# Substitutions in a minibinder against an Actinomycetes ferredoxin

The target was a ferredoxin from Actinomycetes.

Target sequence: MTYVIAEPCIDVLDRACVEECPVDCIYEGGRSLYIHPDECIDCGACEPVCPVEAIFYEDDLPARWVAFTDDNARFFHSPLPGASAALGMPGGAGKLGPLAADTELVSGYPPSGPAATGGASPCGGGAS

Starting binder: QYISKAEMRRYLRLHIRWERRMKREAKRIASGENSPHSNHSSKMSEKNRLAIAAHIKRVMIRDKIKMRRLMRIFIRQNQ

Predicted complex (target, then binder):
Amino acid sequence: MTYVIAEPCIDVLDRACVEECPVDCIYEGGRSLYIHPDECIDCGACEPVCPVEAIFYEDDLPARWVAFTDDNARFFHSPLPGASAALGMPGGAGKLGPLAADTELVSGYPPSGPAATGGASPCGGGAS
Amino acid sequence: QYISKAEMRRYLRLHIRWERRMKREAKRIASGENSPHSNHSSKMSEKNRLAIAAHIKRVMIRDKIKMRRLMRIFIRQNQ
């Protein structure tokens, strides 16, 4: 089993988990973070540090979010928008930095904001 | 910060499951045994695997301290 980053990370990207991963297998897209399922060693260090509780062991993933298992994998195994090839197994997120692209699943989510209909990021101006 | 009774029960349950898993995985990683989904552990040197296992143990200690602090906050709220 691998660890999976699910819906609560979308538009939050706290990144505490990135610093905890001893094999650097947590990658940054545009709106979310993604755990590489083949680089992950199941150490679990990332799970308790997430302030929005977005990270789950695959077997513990709530049923409503089971699609995120394949979605985390798809970030690496299918070409991202603007790329000619899939990332594959880069061997560490530090080699790539933020990629500013997301999977189709994540891109399809409505933006999270102070008011679901038009706000900026969750940490935007006074209303949020 | 307020922590509801339901939230505290959830945190405790998740912490116990996570800690049991961390103990198991630290042993597996140290030994070089791969998980079913990855051959990454067997490709690492023994020195690196032991360092990662030690990191896991330090994370478990830090998380226990965090859980104790959350429990104190919860108890104070309910007095």

All structures and changes in binding described here were computed, not measured.

## 1. R21D/I52M

With R21D/I52M in place, the binder was predicted to hold the target more loosely than the starting design, which remained the parent sequence. Binder Arg21, in helix 1, had formed salt bridges with target Glu47 and Asp60 and contacted Tyr3 and Tyr57. Binder Ile52, in helix 2, had rested against target Pro22 and Ile41. The mutant could not be placed reliably. An aspartate facing two carboxylates was probably repelled, although the methionine may also have contributed.

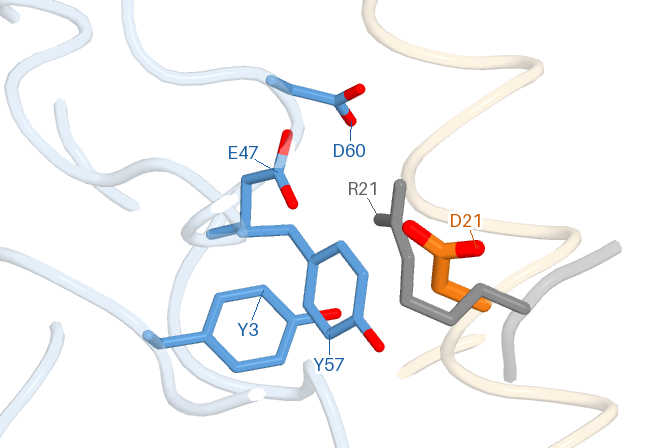
R21D overlaid on the parent pose near target Tyr3, Glu47, Tyr57 and Asp60, with the old side chain gray, the new one orange and target residues blue. Here and below, any dashes link polar atoms that lie close in one sampled model; a bond that most other predictions lack is treated as absent in the text.

## 2. H40R/H55Y/R62K

Mutant H40R/H55Y/R62K was modeled as a poorer binder than the parent sequence. His40, in the binder's loop, had touched target Val23, Glu39 and Ile41. On helix 2, His55 had hydrogen-bonded to the backbone of target Glu20 while binder Arg62 paired with its carboxylate. No dependable complex emerged, so the loss could not be traced to one substitution.

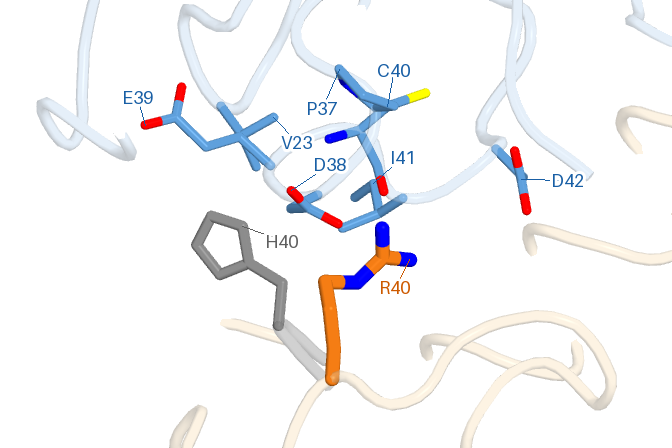
H40R overlaid on the parent pose, with target Val23 and Pro37 through Asp42.

## 3. Y11N/E25R

All told, Y11N/E25R was expected to bind more weakly than the parent sequence. In binder helix 1, Tyr11 had lain against target Glu53, and Glu25 had sat beside the similarly charged target Asp42. Reversing that charge looked favorable on paper, but the mutant's placement was uncertain and the contacts did not explain the result.

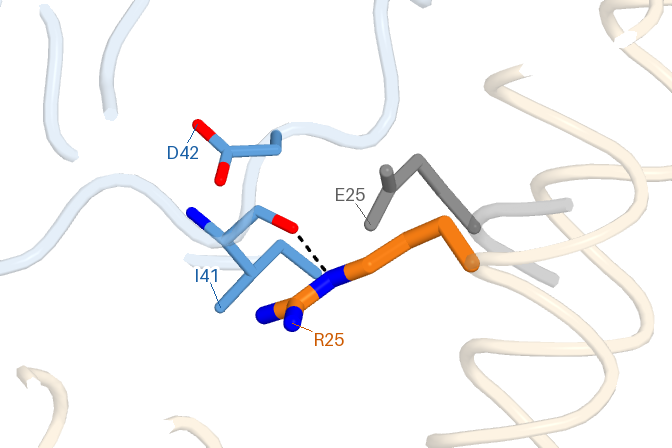
E25R beside target Ile41 and Asp42.

## 4. I52M/I56A/R62K

Modeling suggested that I52M/I56A/R62K loosened binding versus the parent sequence. These helix 2 positions had covered target Pro22, Ile41 and Cys43 and supplied the salt bridge to Glu20. Alanine may have left target Cys43 poorly covered, but with three substitutions and no trustworthy pose, that remained a guess.

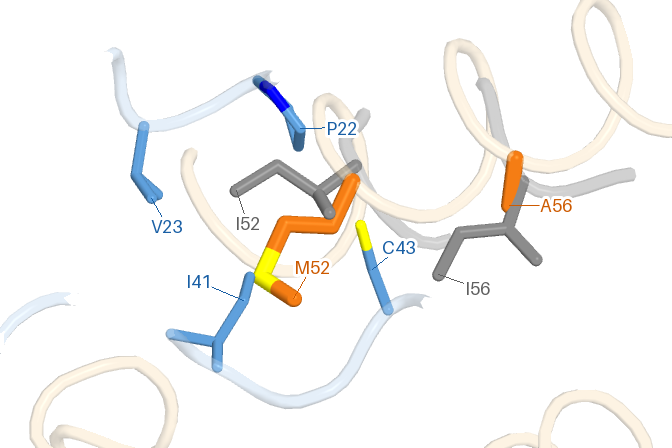
I52M and I56A overlaid on the parent pose, with target Pro22, Val23, Ile41 and Cys43.

## 5. R17N/W18Q/H37A

For R17N/W18Q/H37A, the predicted call was reduced binding. Binder Arg17 had paired with target Asp60, while binder Trp18 had hydrogen-bonded to the backbone of target Gly44 and lain across Glu47 and Pro48. The binder's loop residue His37 had made hydrogen bonds to target Met1, Pro37 and Asp42. The mutant found no convincing position, plausibly because three separate anchors shrank at once.

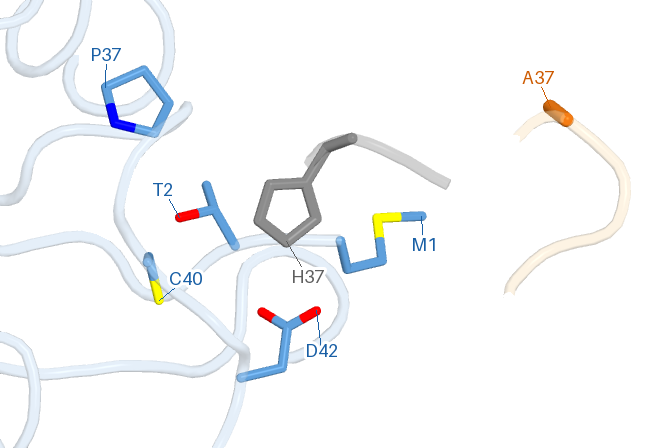
H37A overlaid on the parent pose, with target Met1, Thr2, Pro37, Cys40 and Asp42.

## 6. R17H/M22F/I52S

Relative to the parent sequence, still the starting design, R17H/M22F/I52S made the computed interaction weaker. Binder Met22 had fitted against target Cys43, Gly44 and Ala45, where a rigid ring might fit less easily. Histidine probably gave up the salt bridge to target Asp60, and serine the nonpolar contact with target Pro22 and Ile41. The new geometry was too uncertain to separate these possibilities.

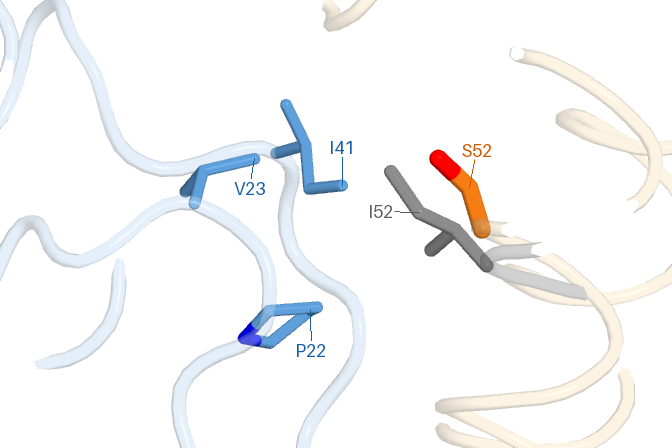
I52S overlaid on the parent pose, with target Pro22, Val23 and Ile41.

## 7. L14R

Once L14R was introduced, the binder was predicted to bind far more tightly. Leu14, in binder helix 1, had made no consistent contact. Arginine reached the target, forming a salt bridge with Glu47, hydrogen-bonding to the Ile55 backbone and lying against Phe56. Its length and positive, hydrogen-donating tip apparently suited this acidic patch. The close approach of binder Glu25 to target Asp42 also disappeared. L14R became the parent sequence.

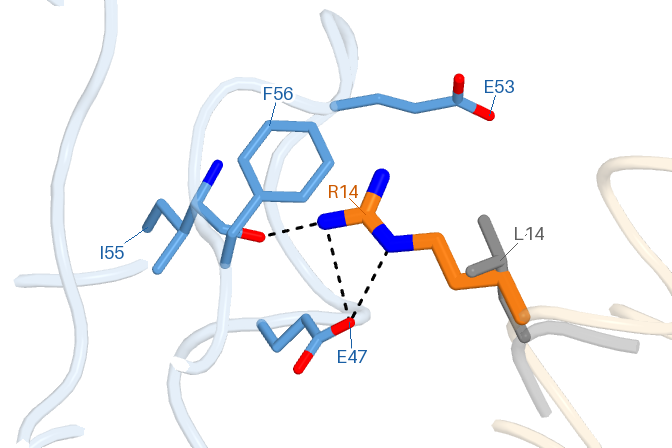
L14R with target Glu47, Glu53, Ile55 and Phe56.

## 8. Y11A/R14H

Mutant Y11A/R14H behaved in the prediction as a weaker binder than the new parent sequence. Binder His14 hydrogen-bonded to target Glu47 but lost the salt bridge and the contacts with Ile55 and Phe56, while binder Ala11 no longer held target Glu53. The shorter, mostly neutral histidine was a likely cause, though it was not tested alone.

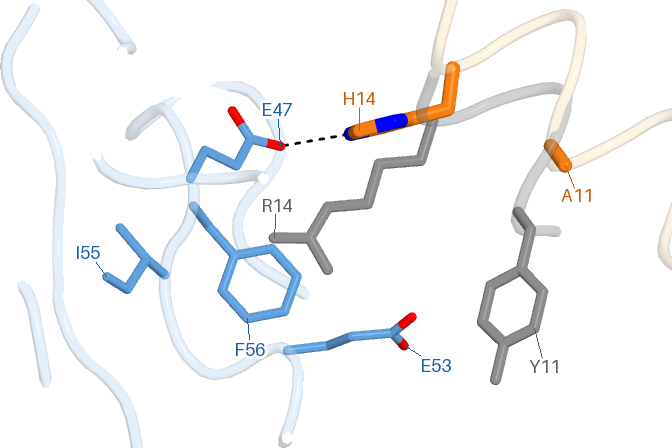
R14H and Y11A with target Glu47, Glu53, Ile55 and Phe56.

## 9. R21L

Overall, R21L was predicted to bind far more weakly. In the parent sequence, binder Arg21 lay against target Tyr57 and paired with Asp60, whereas the mutant had no well-defined binding mode. This single substitution suggested that nonpolar bulk could not replace arginine's charge and reach, consistent with the earlier mutant containing R21D.

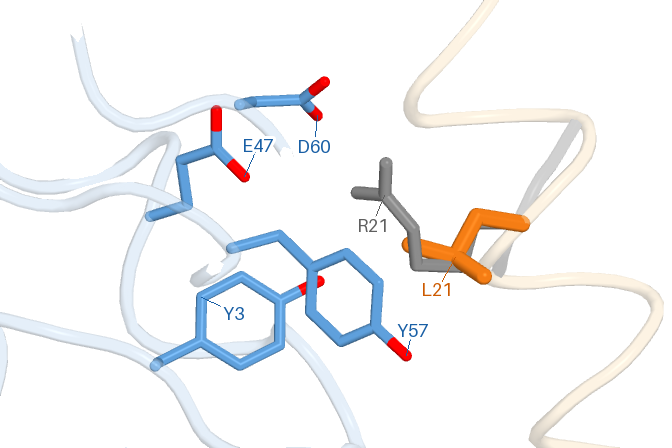
R21L with target Tyr3, Glu47, Tyr57 and Asp60.

## 10. R17K/W18F

The modeled complex suggested that R17K/W18F loosened binding versus the parent sequence. Binder Lys17 made a salt bridge with target Asp60, which the arginine had only grazed in this background. Binder Phe18 kept target Pro48 but lost Glu47 and the hydrogen bond to Gly44. Phenylalanine lacks the indole NH, making W18F the more plausible, though unproven, cause.

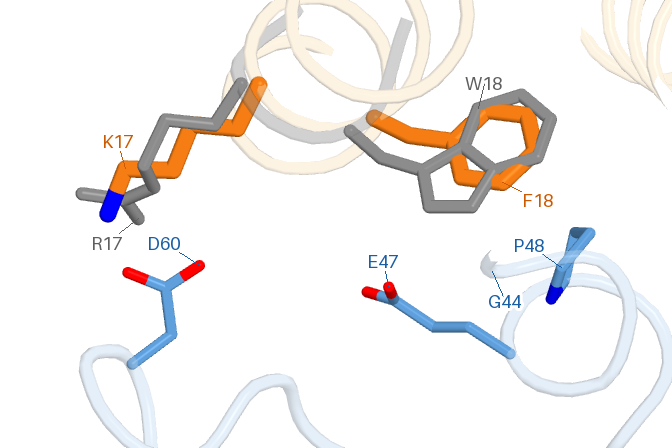
W18F and R17K with target Gly44, Glu47, Pro48 and Asp60.

## 11. I56E

The prediction for I56E was sharply reduced binding compared with the parent sequence. Binder Ile56 had covered target Cys43, and the mutant could not be positioned with any certainty. Burying a carboxylate at a nonpolar contact on an already acidic target was probably costly.

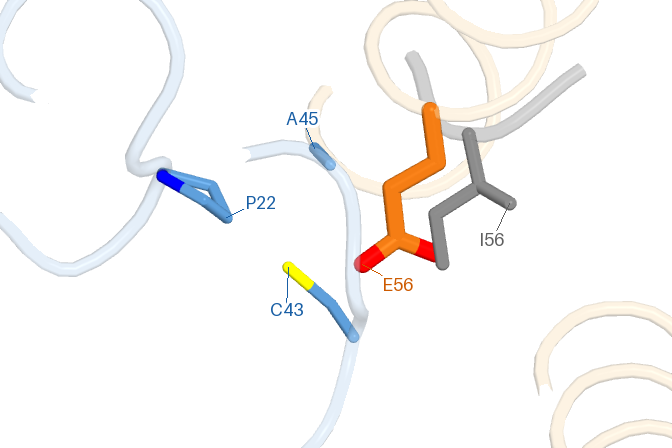
I56E overlaid on the parent pose, with target Pro22, Cys43 and Ala45.

## 12. R14V/H55N

Relative to the parent sequence, R14V/H55N made the predicted interaction much weaker. No reliable pose remained. Valine presumably could not reproduce arginine's network around target Glu47, and asparagine may have lost the hold of binder His55 on target Glu20 and Pro22. Either helix could have suffered.

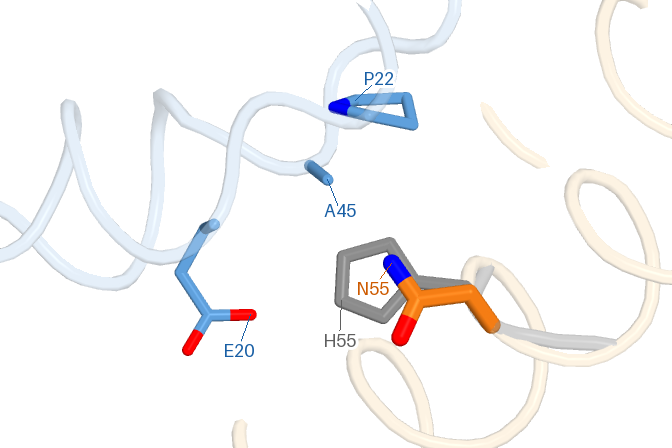
H55N overlaid on the parent pose, with target Glu20, Pro22 and Ala45.

## 13. I56M/K66R

With I56M/K66R in place, the binder was expected to bind far more tightly. In helix 2, Met56 still covered target Cys43, while Arg66 only brushed target Pro48, whose backbone the lysine had hydrogen-bonded. These contacts did not explain the gain. Flexible methionine may have fitted better, but neither substitution was isolated. Both joined L14R in the parent sequence.

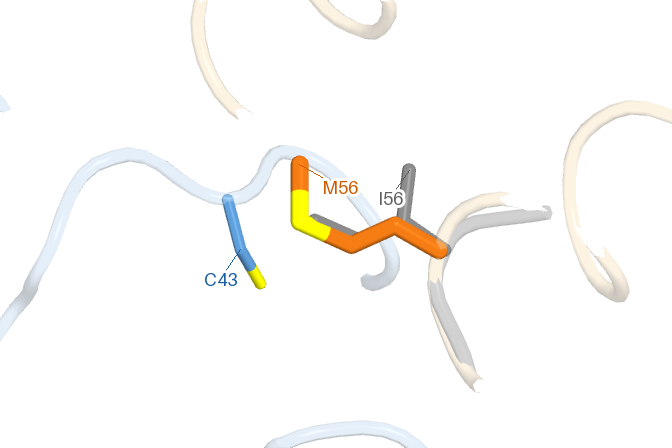
I56M beside target Cys43.

## 14. R10V/R14M

Mutant R10V/R14M was modeled as a compromised binder next to the parent sequence. Both binder arginines had formed salt bridges with target Glu53, and Arg14 another with target Glu47. Binder Val10 made no lasting contact, and Met14 scarcely reached target Glu47. Removing two positive charges from this acidic patch probably accounted for the decline.

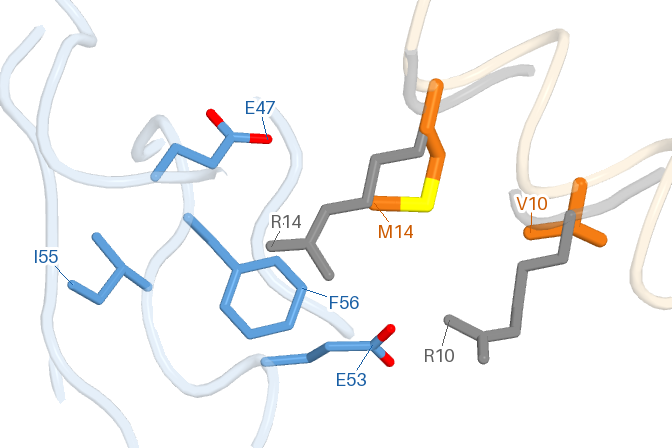
R14M and R10V with target Glu47, Glu53, Ile55 and Phe56.

## 15. Y11K/H40L/S41V

All told, Y11K/H40L/S41V was predicted to bind more strongly. Binder Lys11 formed a salt bridge with target Glu53, which tyrosine had by then only skimmed, while binder Arg14 gave up its own bridge to that residue. In the binder's loop, Val41 gained a nonpolar contact with target Ile41 that serine had lacked. Binder Leu40 kept target Glu39 but lost Ile41 and Met89. The added charge or the new packing could have helped, and all three substitutions entered the parent sequence.

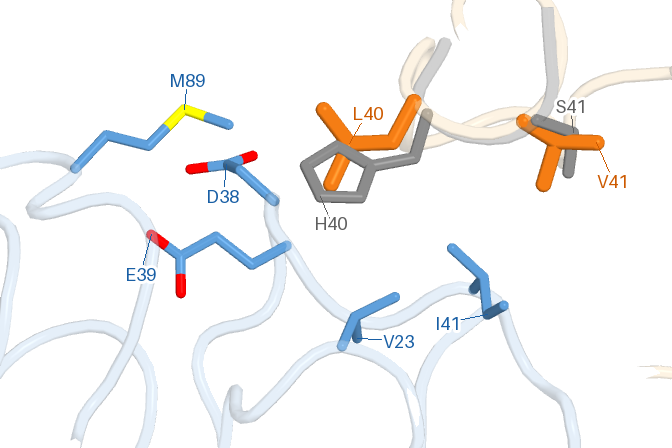
H40L and S41V with target Val23, Asp38, Glu39, Ile41 and Met89.

## 16. R14W/H37V/S38F

The modeled complex indicated that R14W/H37V/S38F loosened binding versus the parent sequence. Binder Trp14 hydrogen-bonded to target Glu47 and touched Pro48, but lacked the salt bridge and the bond to Ile55. Binder Val37 and Phe38 lost the loop's hydrogen bonds to the target backbone at Met1, Pro37 and Asp38. Hydrophobic bulk apparently did not compensate for these polar contacts.

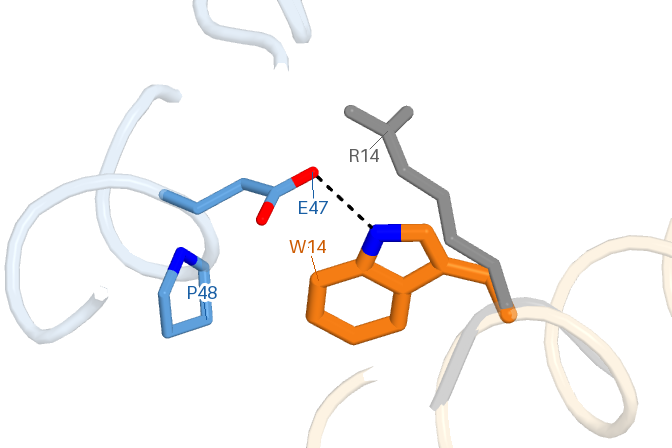
R14W, with the parent binder overlaid on the mutant pose, near target Glu47 and Pro48.

## 17. L40I

For L40I, the predicted call was essentially unchanged binding. Binder Ile40 touched target Ile41 and Met89 as well as Glu39, while binder Glu7 came close to the like-charged target Glu53. These effects may have offset each other, or the loop may simply have tolerated either isomer. The parent sequence kept Leu40.

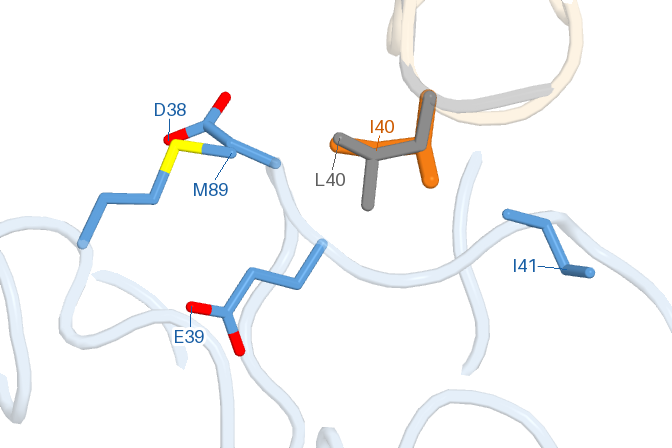
L40I with target Asp38, Glu39, Ile41 and Met89.

## The resulting design and the target's preferences

The best design carried Y11K/L14R/H40L/S41V/I56M/K66R. It had a confidently modeled interface and was predicted to bind far better than the start.

Its sequence: QYISKAEMRRKLRRHIRWERRMKREAKRIASGENSPHSNLVSKMSEKNRLAIAAHMKRVMIRDKIRMRRLMRIFIRQNQ

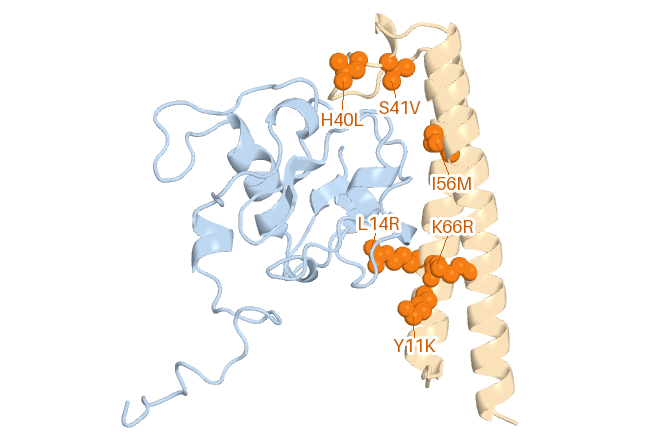
The whole final complex, with the target pale blue, the binder pale orange and side chains that differ from the start as orange spheres.

The predictions favored long, positive side chains along binder helix 1: Arg10 and Lys11 for target Glu53, Arg14 for target Glu47, and Arg17 and Arg21 for target Asp60. Single substitutions gave the clearest support to Arg14 and Arg21. Binder Trp18 appeared useful for combining a broad ring with a hydrogen bond to the target backbone.

Around target Pro22, Ile41 and Cys43, the favored designs offered nonpolar side chains, namely binder Ile29, Val41, Met44, Ile52 and Met56, with either leucine or isoleucine at position 40. They also kept binder His37, Ser38 and His55 for hydrogen bonds to the target backbone, and Arg62 for target Glu20, although these four were only changed in combinations.

The predictions argued against neutral or acidic replacements for binder Arg21, neutral replacements for Arg14, a carboxylate at position 56, and trading the binder's hydrogen-bonding side chains for purely hydrophobic ones.